# Fitting a helical minibinder to type II secretion system protein H

The binder covers a surface built from short strands and the loops beside them. At one end, a glutamate lies near a proline, a valine, a threonine and a tyrosine. At the other, a leucine sits among polar and aromatic side chains. This surface belongs to type II secretion system protein H from Planctomycetota, and our binder has 86 residues.

Target sequence: MILGIAAAMAVPMFSGAADMQVRSAANRIAADIDYAKGLAITHQQSYSLVFSGDSYTIQKADGTSVPNPLTGAISFVVNFSTDSRLSQVSIDSADFDPDSSDTITFDYLGSPYSGETTAPGNSLNSGQITLEAGSFSLTVDVEPVTGYVTIEDTP

Starting binder sequence: SDDDDEKLEELRQHKYHYKIVVNDLMLIVQQSKGDDDKLKEDKEIISKEIKELLKYIDDDDVVDIKDLRKKTFEILDKGKRLLENQ

Predicted starting complex, target first:
């Protein structure tokens, strides 16, 4: 009886929590994109974000692990499904053109590329990550050339 | 009005980030270590082009992000070729 009442009362809070969670996840992705860009500039080599499922990893473009400076983990992995604060968030799509890749790479000047290759033919011309939580959806956009990240309500 | 203000602020943020990218390219080019006469000449040419692009970015009449993107991409490409050919 009591557990059933608590569950019913949590449903409205759960919907509001989803809005906060999708916003928090979008901000987390934006910050991590900026961090990967900063790593590329600071270390003068290419760094990537690789999206897969409800998760992404920051790594060197050759696949070498990048440690998480906040946790001390040897791999920089963010997984929404295992984070109780963000567990309602799913990554509906991560799409970096022209290759329709799930990977974005920053070169030594901070220039963004689709996929792992930093050749002129792979220069980013569109980058979007769409997030969902409950009935809420946000899109994280990556500007070509600068890698500037903006967040918008999903169209 | 409120939508127009948001668009104007977004334009300002884009221009700010383009300015950062272009200024960072200037610094990297100026700090590269090659010292032969051709490299010094090429650095002077691109530095002048960078300064002209910075003036373009600062011009309040410039509102076309697609044109800014193209101009910045071209100068970044020139800078990368200069740095990689040392």
């Amino acid at each position: 009886m009591i557990l059933g009442i608590a569950a019913a009362m949590a449903v409205p809070m759960f919907s509001g929590a989803a809005d906060m969670q999708v916003r928090s996840a979008a901000n987390r992705i934006a910050a991590d994109i900026d961090y990967a860009k900063g790593l590329a500039i600071t270390h003068q080599q290419s760094y990537s974000l690789v999206f897969s499922g409800d998760s992404y990893t920051i790594q060197k473009a050759d696949g070498t692990s990048v440690p998480n400076p906040l946790t001390g983990a040897i791999s920089f992995v963010v997984n929404f499904s295992t984070d109780s604060r963000l567990s309602q968030v799913s990554i509906d799509s991560a799409d970096f053109d022209p290759d329709s890749s799930d990977t974005i790479t920053f070169d030594y000047l901070g220039s963004p590329y689709s996929g792992e290759t930093t050749a002129p033919g792979n220069s980013l011309n569109s980058g979007q990550i769409t997030l969902e939580a409950g009935s809420f959806s946000l899109t994280v956009d990556v500007e070509p050339v600068t890698g500037y990240v903006t967040i918008e309500d999903t169209p | 009005s409120d939508d127009d203000d948001e668009k104007l602020e977004e334009l300002r943020q884009h221009k700010y980030h383009y300015k950062i990218v272009v200024n960072d390219l200037m610094l990297i080019v100026q700090q590269s270590k090659g010292d032969d006469d051709k490299l010094k000449e090429d650095k002077e040419i691109i530095s002048k082009e960078i300064k002209e692009l910075l003036k373009y970015i600062d011009d309040d009449d410039v509102v076309d992000i697609k044109d800014l993107r193209k101009k910045t991409f071209e100068i970044l490409d020139k800078g990368k070729r200069l740095l990689e050919n040392q």

All structures and outcomes here are computed, and none has been confirmed by experiment.

The binder's helix 1 lays Gln13, His14, His17, Tyr18 and Val21 along the target's Glu143–Tyr148 stretch, with Ile28 against target Leu109. From helix 3, Arg69 forms a salt bridge to target Glu143, and Lys80 forms one to target Asp107. Substitutions are always in the binder, and each design is made from the current lead, initially this starting sequence.

## Q13T+L83D

If Q13T+L83D were made, would you call the result a stronger or weaker binder? Weaker, by prediction. On helix 1, Thr13 rests against target Tyr148 as glutamine did. On helix 3, Asp83 hydrogen-bonds to target Tyr108, which leucine only brushed. Partly burying a charge may cost more than that bond repays, but either substitution could be responsible.

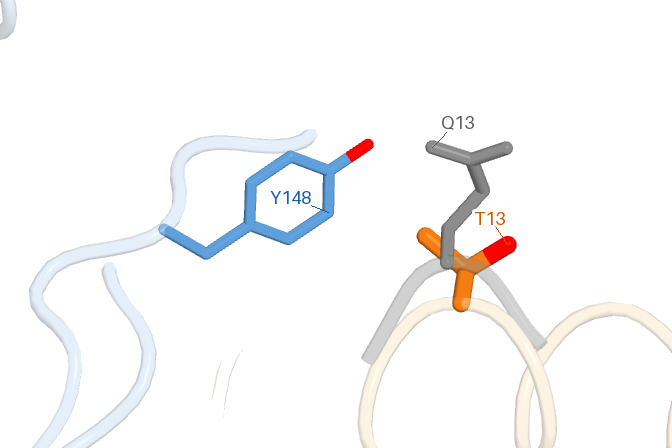
Q13T beside target Tyr148, with the old side chain gray, the new one orange and target residues blue. Each close-up shows one of several predicted models, with close polar atoms joined by dashes; a bond that most other predictions lack is treated as absent in the text.

## Q13Y+H14N

Is Q13Y+H14N worse at binding the target than the current lead? Yes, it is predicted to be far worse. Both original residues lie against target Tyr148, and His14 also meets Glu143. The variant cannot be placed reliably, so we can only guess whether added bulk or the lost histidine ring matters more.

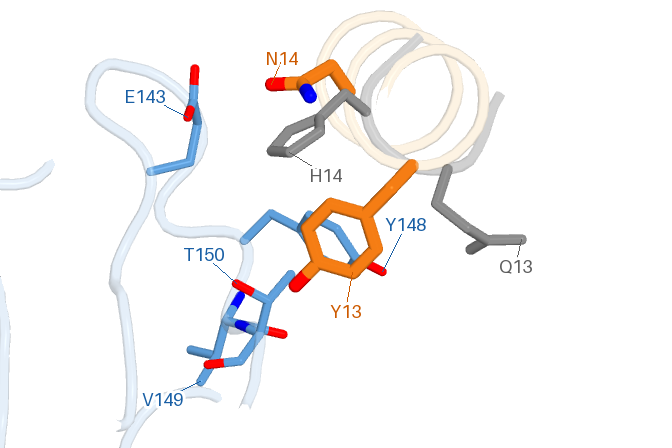
Q13Y+H14N overlaid near target Glu143 and Tyr148.

## I65Y+E84W

Should we consider I65Y+E84W a downgrade? Yes, a predicted downgrade. These helix 3 positions lie at the margins, Ile65 grazing target Glu143 and Glu84 grazing Tyr108. Neither new aromatic ring finds a lasting contact, and the binder shifts. A larger side chain does not guarantee a larger interface.

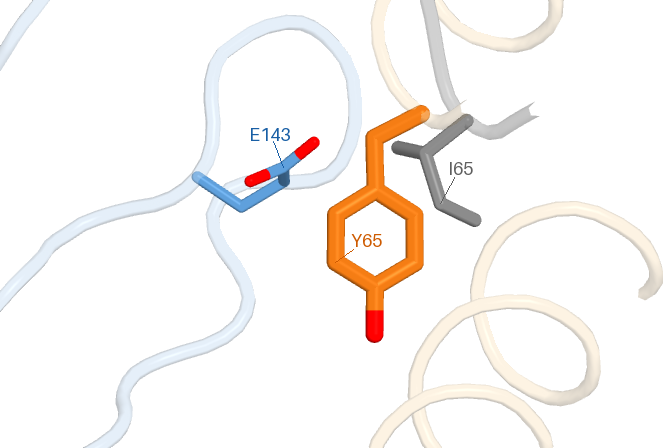
I65Y with target Glu143.

## L25A+I28T+I65M

Were the binder to carry L25A+I28T+I65M, how would it fare? Likely far worse than the current lead, with no dependable modelled arrangement. Helix 1 residues Ile28 and, more lightly, Leu25 touch target Leu109. Trimming both may leave that leucine poorly covered, although Met65 could also contribute.

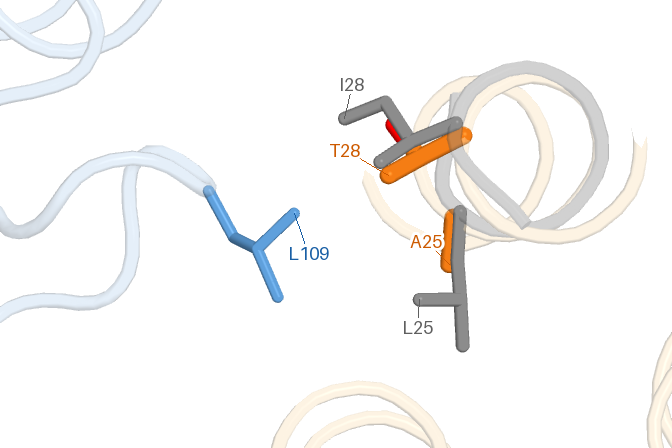
I28T and L25A overlaid near target Leu109.

## Y18F+K80Y

What would you expect from Y18F+K80Y? Expect much weaker binding, probably; no convincing complex emerges. Binder Tyr18 hydrogen-bonds to target Glu143 and the Pro144 backbone, and phenylalanine lacks its hydroxyl. Binder Lys80 pairs with target Asp107 and hydrogen-bonds to Ser111 and Tyr113, and tyrosine lacks its charge. Both ends of the interface change together, so we cannot divide the blame.

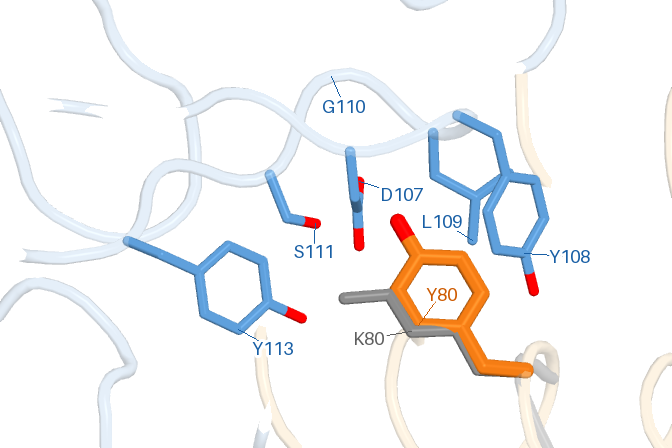
K80Y overlaid near target Asp107, Leu109, Ser111 and Tyr113.

## V21S+I28Y+I65H

Would you call V21S+I28Y+I65H a stronger or weaker binder? The prediction is weaker. Binder Tyr28 keeps contact with target Leu109 and adds a hydrogen bond to Gln44. However, Ser21 only skims target Thr146, where valine sat snugly, and His65 stays as marginal as isoleucine. Binder Tyr18 also loses its packing against target Glu143 and its bond to the Pro144 backbone. The losses may outweigh the gain.

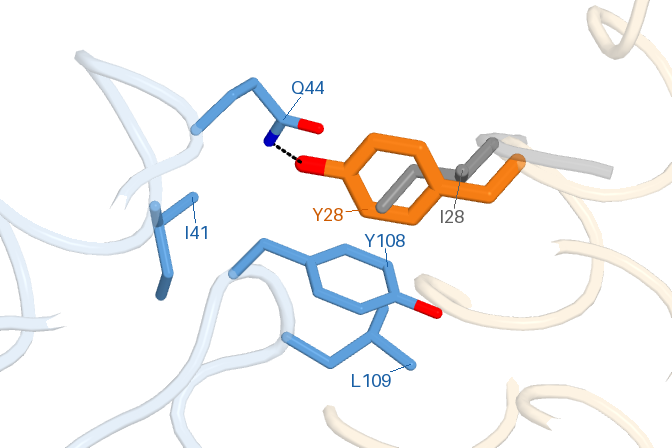
I28Y among target Ile41, Gln44, Tyr108 and Leu109.

## V21I+R69A

Does V21I+R69A bind worse than the current lead? Yes, far worse in the prediction, which settles on no trustworthy placement. Alanine cannot reproduce binder Arg69's salt bridge to target Glu143 or its reach across Pro144 and Val145. That is the likelier cause, though isoleucine also adds bulk where Val21 meets target Thr146.

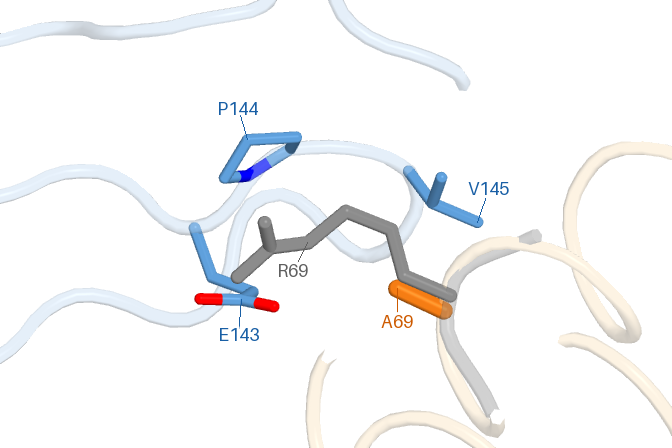
R69A overlaid near target Glu143, Pro144 and Val145.

## Y18W+L25M+I28V

Does Y18W+L25M+I28V count as a downgrade? Yes, a large predicted one. The binder docks differently: Trp18 leaves the target's Glu143–Thr146 stretch and grazes Asp34, while Met25 and Val28 trade Leu109 for Thr42. Tryptophan may be too large for the original site, but its effect is not isolated.

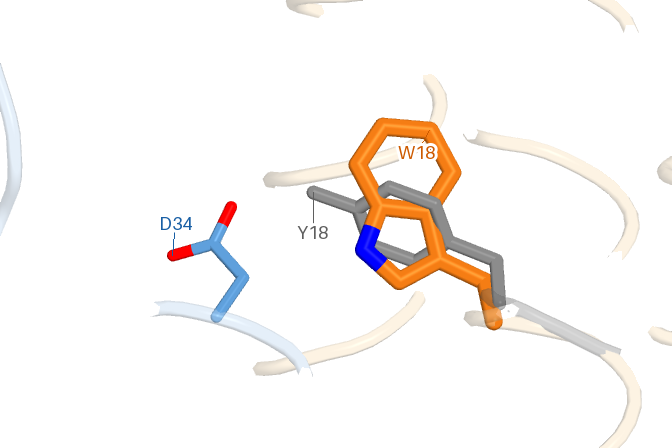
Y18W in an overlay with target Asp34.

## Q13N+R69F+L76G

How would a binder carrying Q13N+R69F+L76G fare? Likely far worse, and the modelled binder relocates. Asn13 exchanges target Tyr148 for Tyr35 and Pro69, while Phe69 leaves Glu143 for Ala6. Binder Leu76 lightly touched target Leu109, Ser111 and Val145, whereas Gly76 only brushes Ala10. The salt bridge is gone again, and glycine may also loosen helix 3.

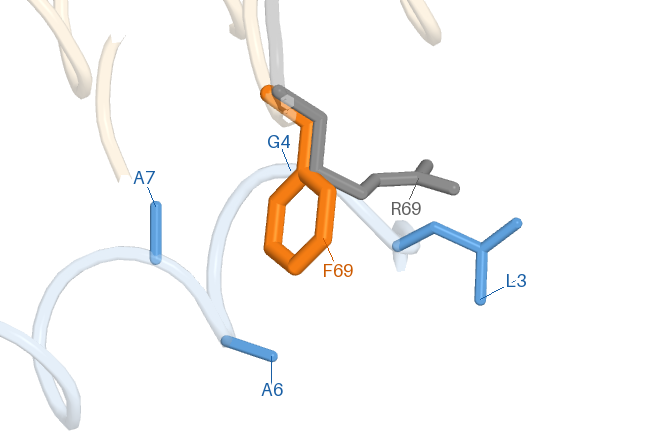
R69F in an overlay with target Leu3, Gly4, Ala6 and Ala7.

## I65V+K80Y

What should we expect if we apply I65V+K80Y? Expect far weaker binding, with no reliable position on the target. Valine is a modest change at a position that hardly reaches target Glu143. Suspicion therefore falls on losing the binder's Lys80 and its bridge to target Asp107, although K80Y never appears alone.

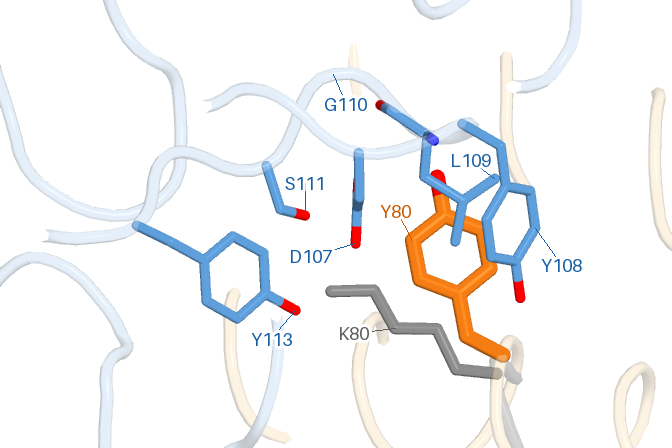
K80Y overlaid on the target segment from Asp107 to Tyr113.

## Q13K+I28V

With Q13K+I28V, is the binder stronger or weaker? Stronger, as computed, and this design becomes the current lead. Lys13 and Val28 keep their predecessors' contacts with target Tyr148 and Leu109. Binder Leu83 now settles against target Tyr108, while Tyr18 loses its contacts with Glu143 and the Pro144 backbone. These contacts do not clearly explain the gain, but they suggest Tyr18's hydrogen bonds are dispensable.

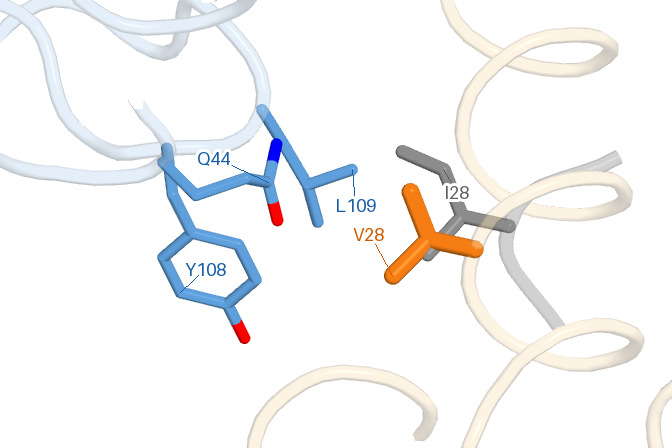
I28V near target Gln44, Tyr108 and Leu109.

## E10K+H17Q+F73E

Is E10K+H17Q+F73E worse than the current lead? No, it is predicted to be about equivalent, and the lead stays. On helix 1, Gln17 preserves histidine's packing against target Thr146 and Tyr148. Lys10 gives up faint contacts with target Tyr148 and Thr150, and Lys13 also slips off Tyr148. On helix 3, Glu73 keeps target Val145 but loses Ser123. Positions 17 and 73 seem able to manage without rings.

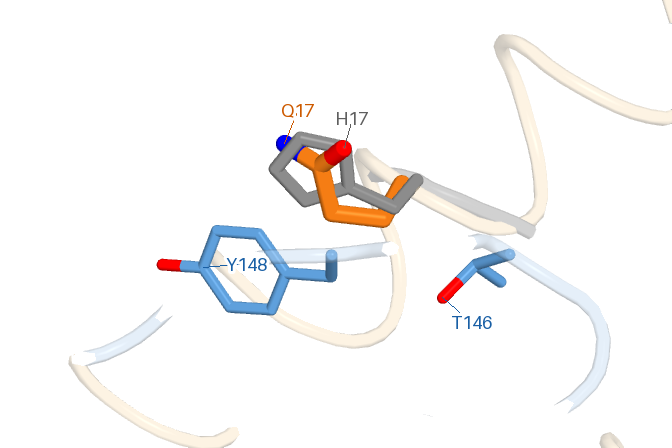
H17Q beside target Thr146 and Tyr148.

## K13E+Y18F

Should K13E+Y18F be judged a downgrade? Yes, the predicted drop is large. The binder adopts another arrangement, with Glu13 leaving target Tyr148 to pair with Arg85, and Phe18 leaving Val145 and Thr146 for Asp34. The charge reversal may favor this alternative. Lost Tyr18 hydrogen bonds are a poor explanation, since the lead already lacks them.

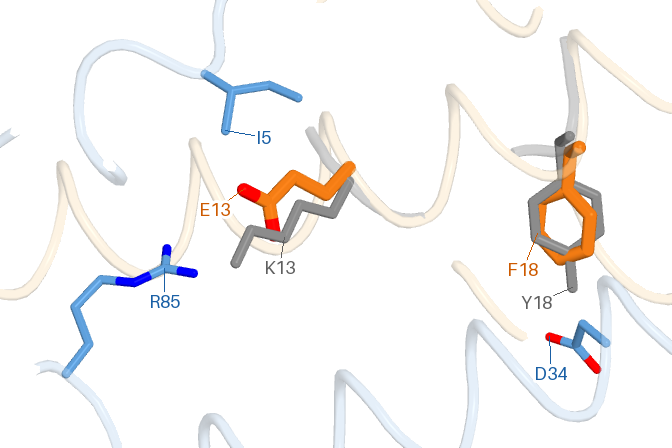
Y18F and K13E in an overlay with target Ile5, Asp34 and Arg85.

## D24R+F73H

Were the binder to carry D24R+F73H, how would it compare? Likely better, so both substitutions join the current lead. On helix 1, Asp24 scarcely reached target Ile41 and Leu109. Arginine lays its long chain against both and hydrogen-bonds to the Leu109 backbone. His73 keeps phenylalanine's contact with target Val145 and hydrogen-bonds to Ser123.

Meanwhile, binder Lys80 gains target Tyr108 but loses its bond to Ser111, and binder Val21 leaves Thr146. Both new residues combine packing with polar bonding, so either could account for the gain.

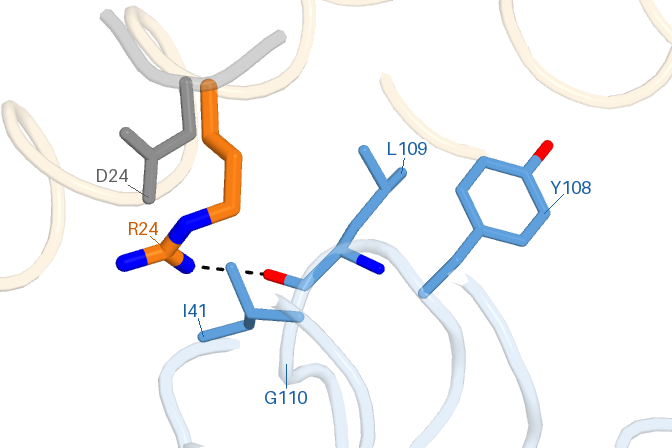
D24R among target Ile41, Tyr108, Leu109 and Gly110.

## Y18H+V28H+D77Q

What would you expect of Y18H+V28H+D77Q? Expect stronger binding, probably, and all three are carried forward. His18 keeps target Val145 and Thr146, without the Glu143 hydrogen bond that Tyr18 has regained in the lead. His28 retains valine's contacts with target Tyr108 and Leu109 and extends to Gln44.

On helix 3, Asp77 only grazed target Pro120, whereas the longer, neutral glutamine rests against it and hydrogen-bonds to Tyr113. Binder Val21 also joins the packing on target Leu109. Fuller coverage of this end plausibly helps, though no single substitution can claim the credit.

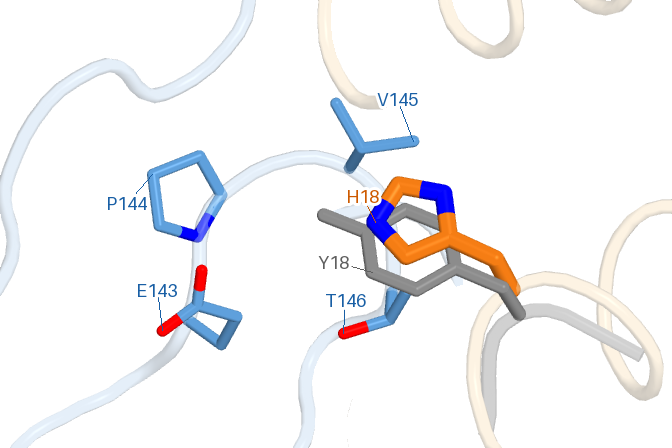
Y18H beside target Glu143, Pro144, Val145 and Thr146.

## What this target wants from a binder

The best design carries Q13K+Y18H+D24R+I28H+F73H+D77Q relative to the start. It is predicted to bind far better, with a confidently modelled interface.

Final binder sequence: SDDDDEKLEELRKHKYHHKIVVNRLMLHVQQSKGDDDKLKEDKEIISKEIKELLKYIDDDDVVDIKDLRKKTHEILQKGKRLLENQ

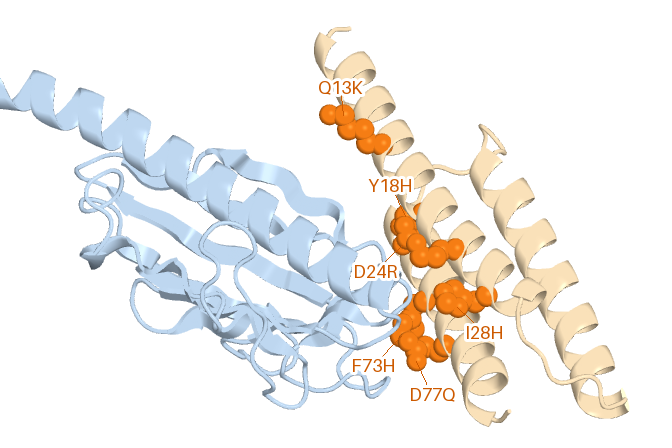
The final complex, with the target pale blue, the binder pale orange and side chains that differ from the start as orange spheres.

The predictions favor two positive anchors on the binder: Arg69 for target Glu143, and Lys80 for Asp107 and Tyr113. Every design replacing either fares far worse, though always alongside other substitutions.

They also favor surrounding target Leu109 with the binder's nonpolar Val21, Leu25 and Leu76, the long chain of Arg24 and the ring of His28. Nearby, polar Gln77 suits target Tyr113, while Leu83 and Glu84 offer target Tyr108 packing and a hydrogen bond. At the other end, binder histidines 14, 17 and 18, with Thr72, cover the Glu143–Tyr148 stretch, and glutamine also seems acceptable at 17. Lys13 and His73 arrive in improved designs but are not among the final contacts, so their roles remain uncertain.

With the caveat that substitutions come in groups, the predictions discourage removing either anchor, placing phenylalanine or tryptophan at 18, reversing the charge at 13, shrinking 25 and 28 together, and adding large aromatics at the marginal positions 65 and 84.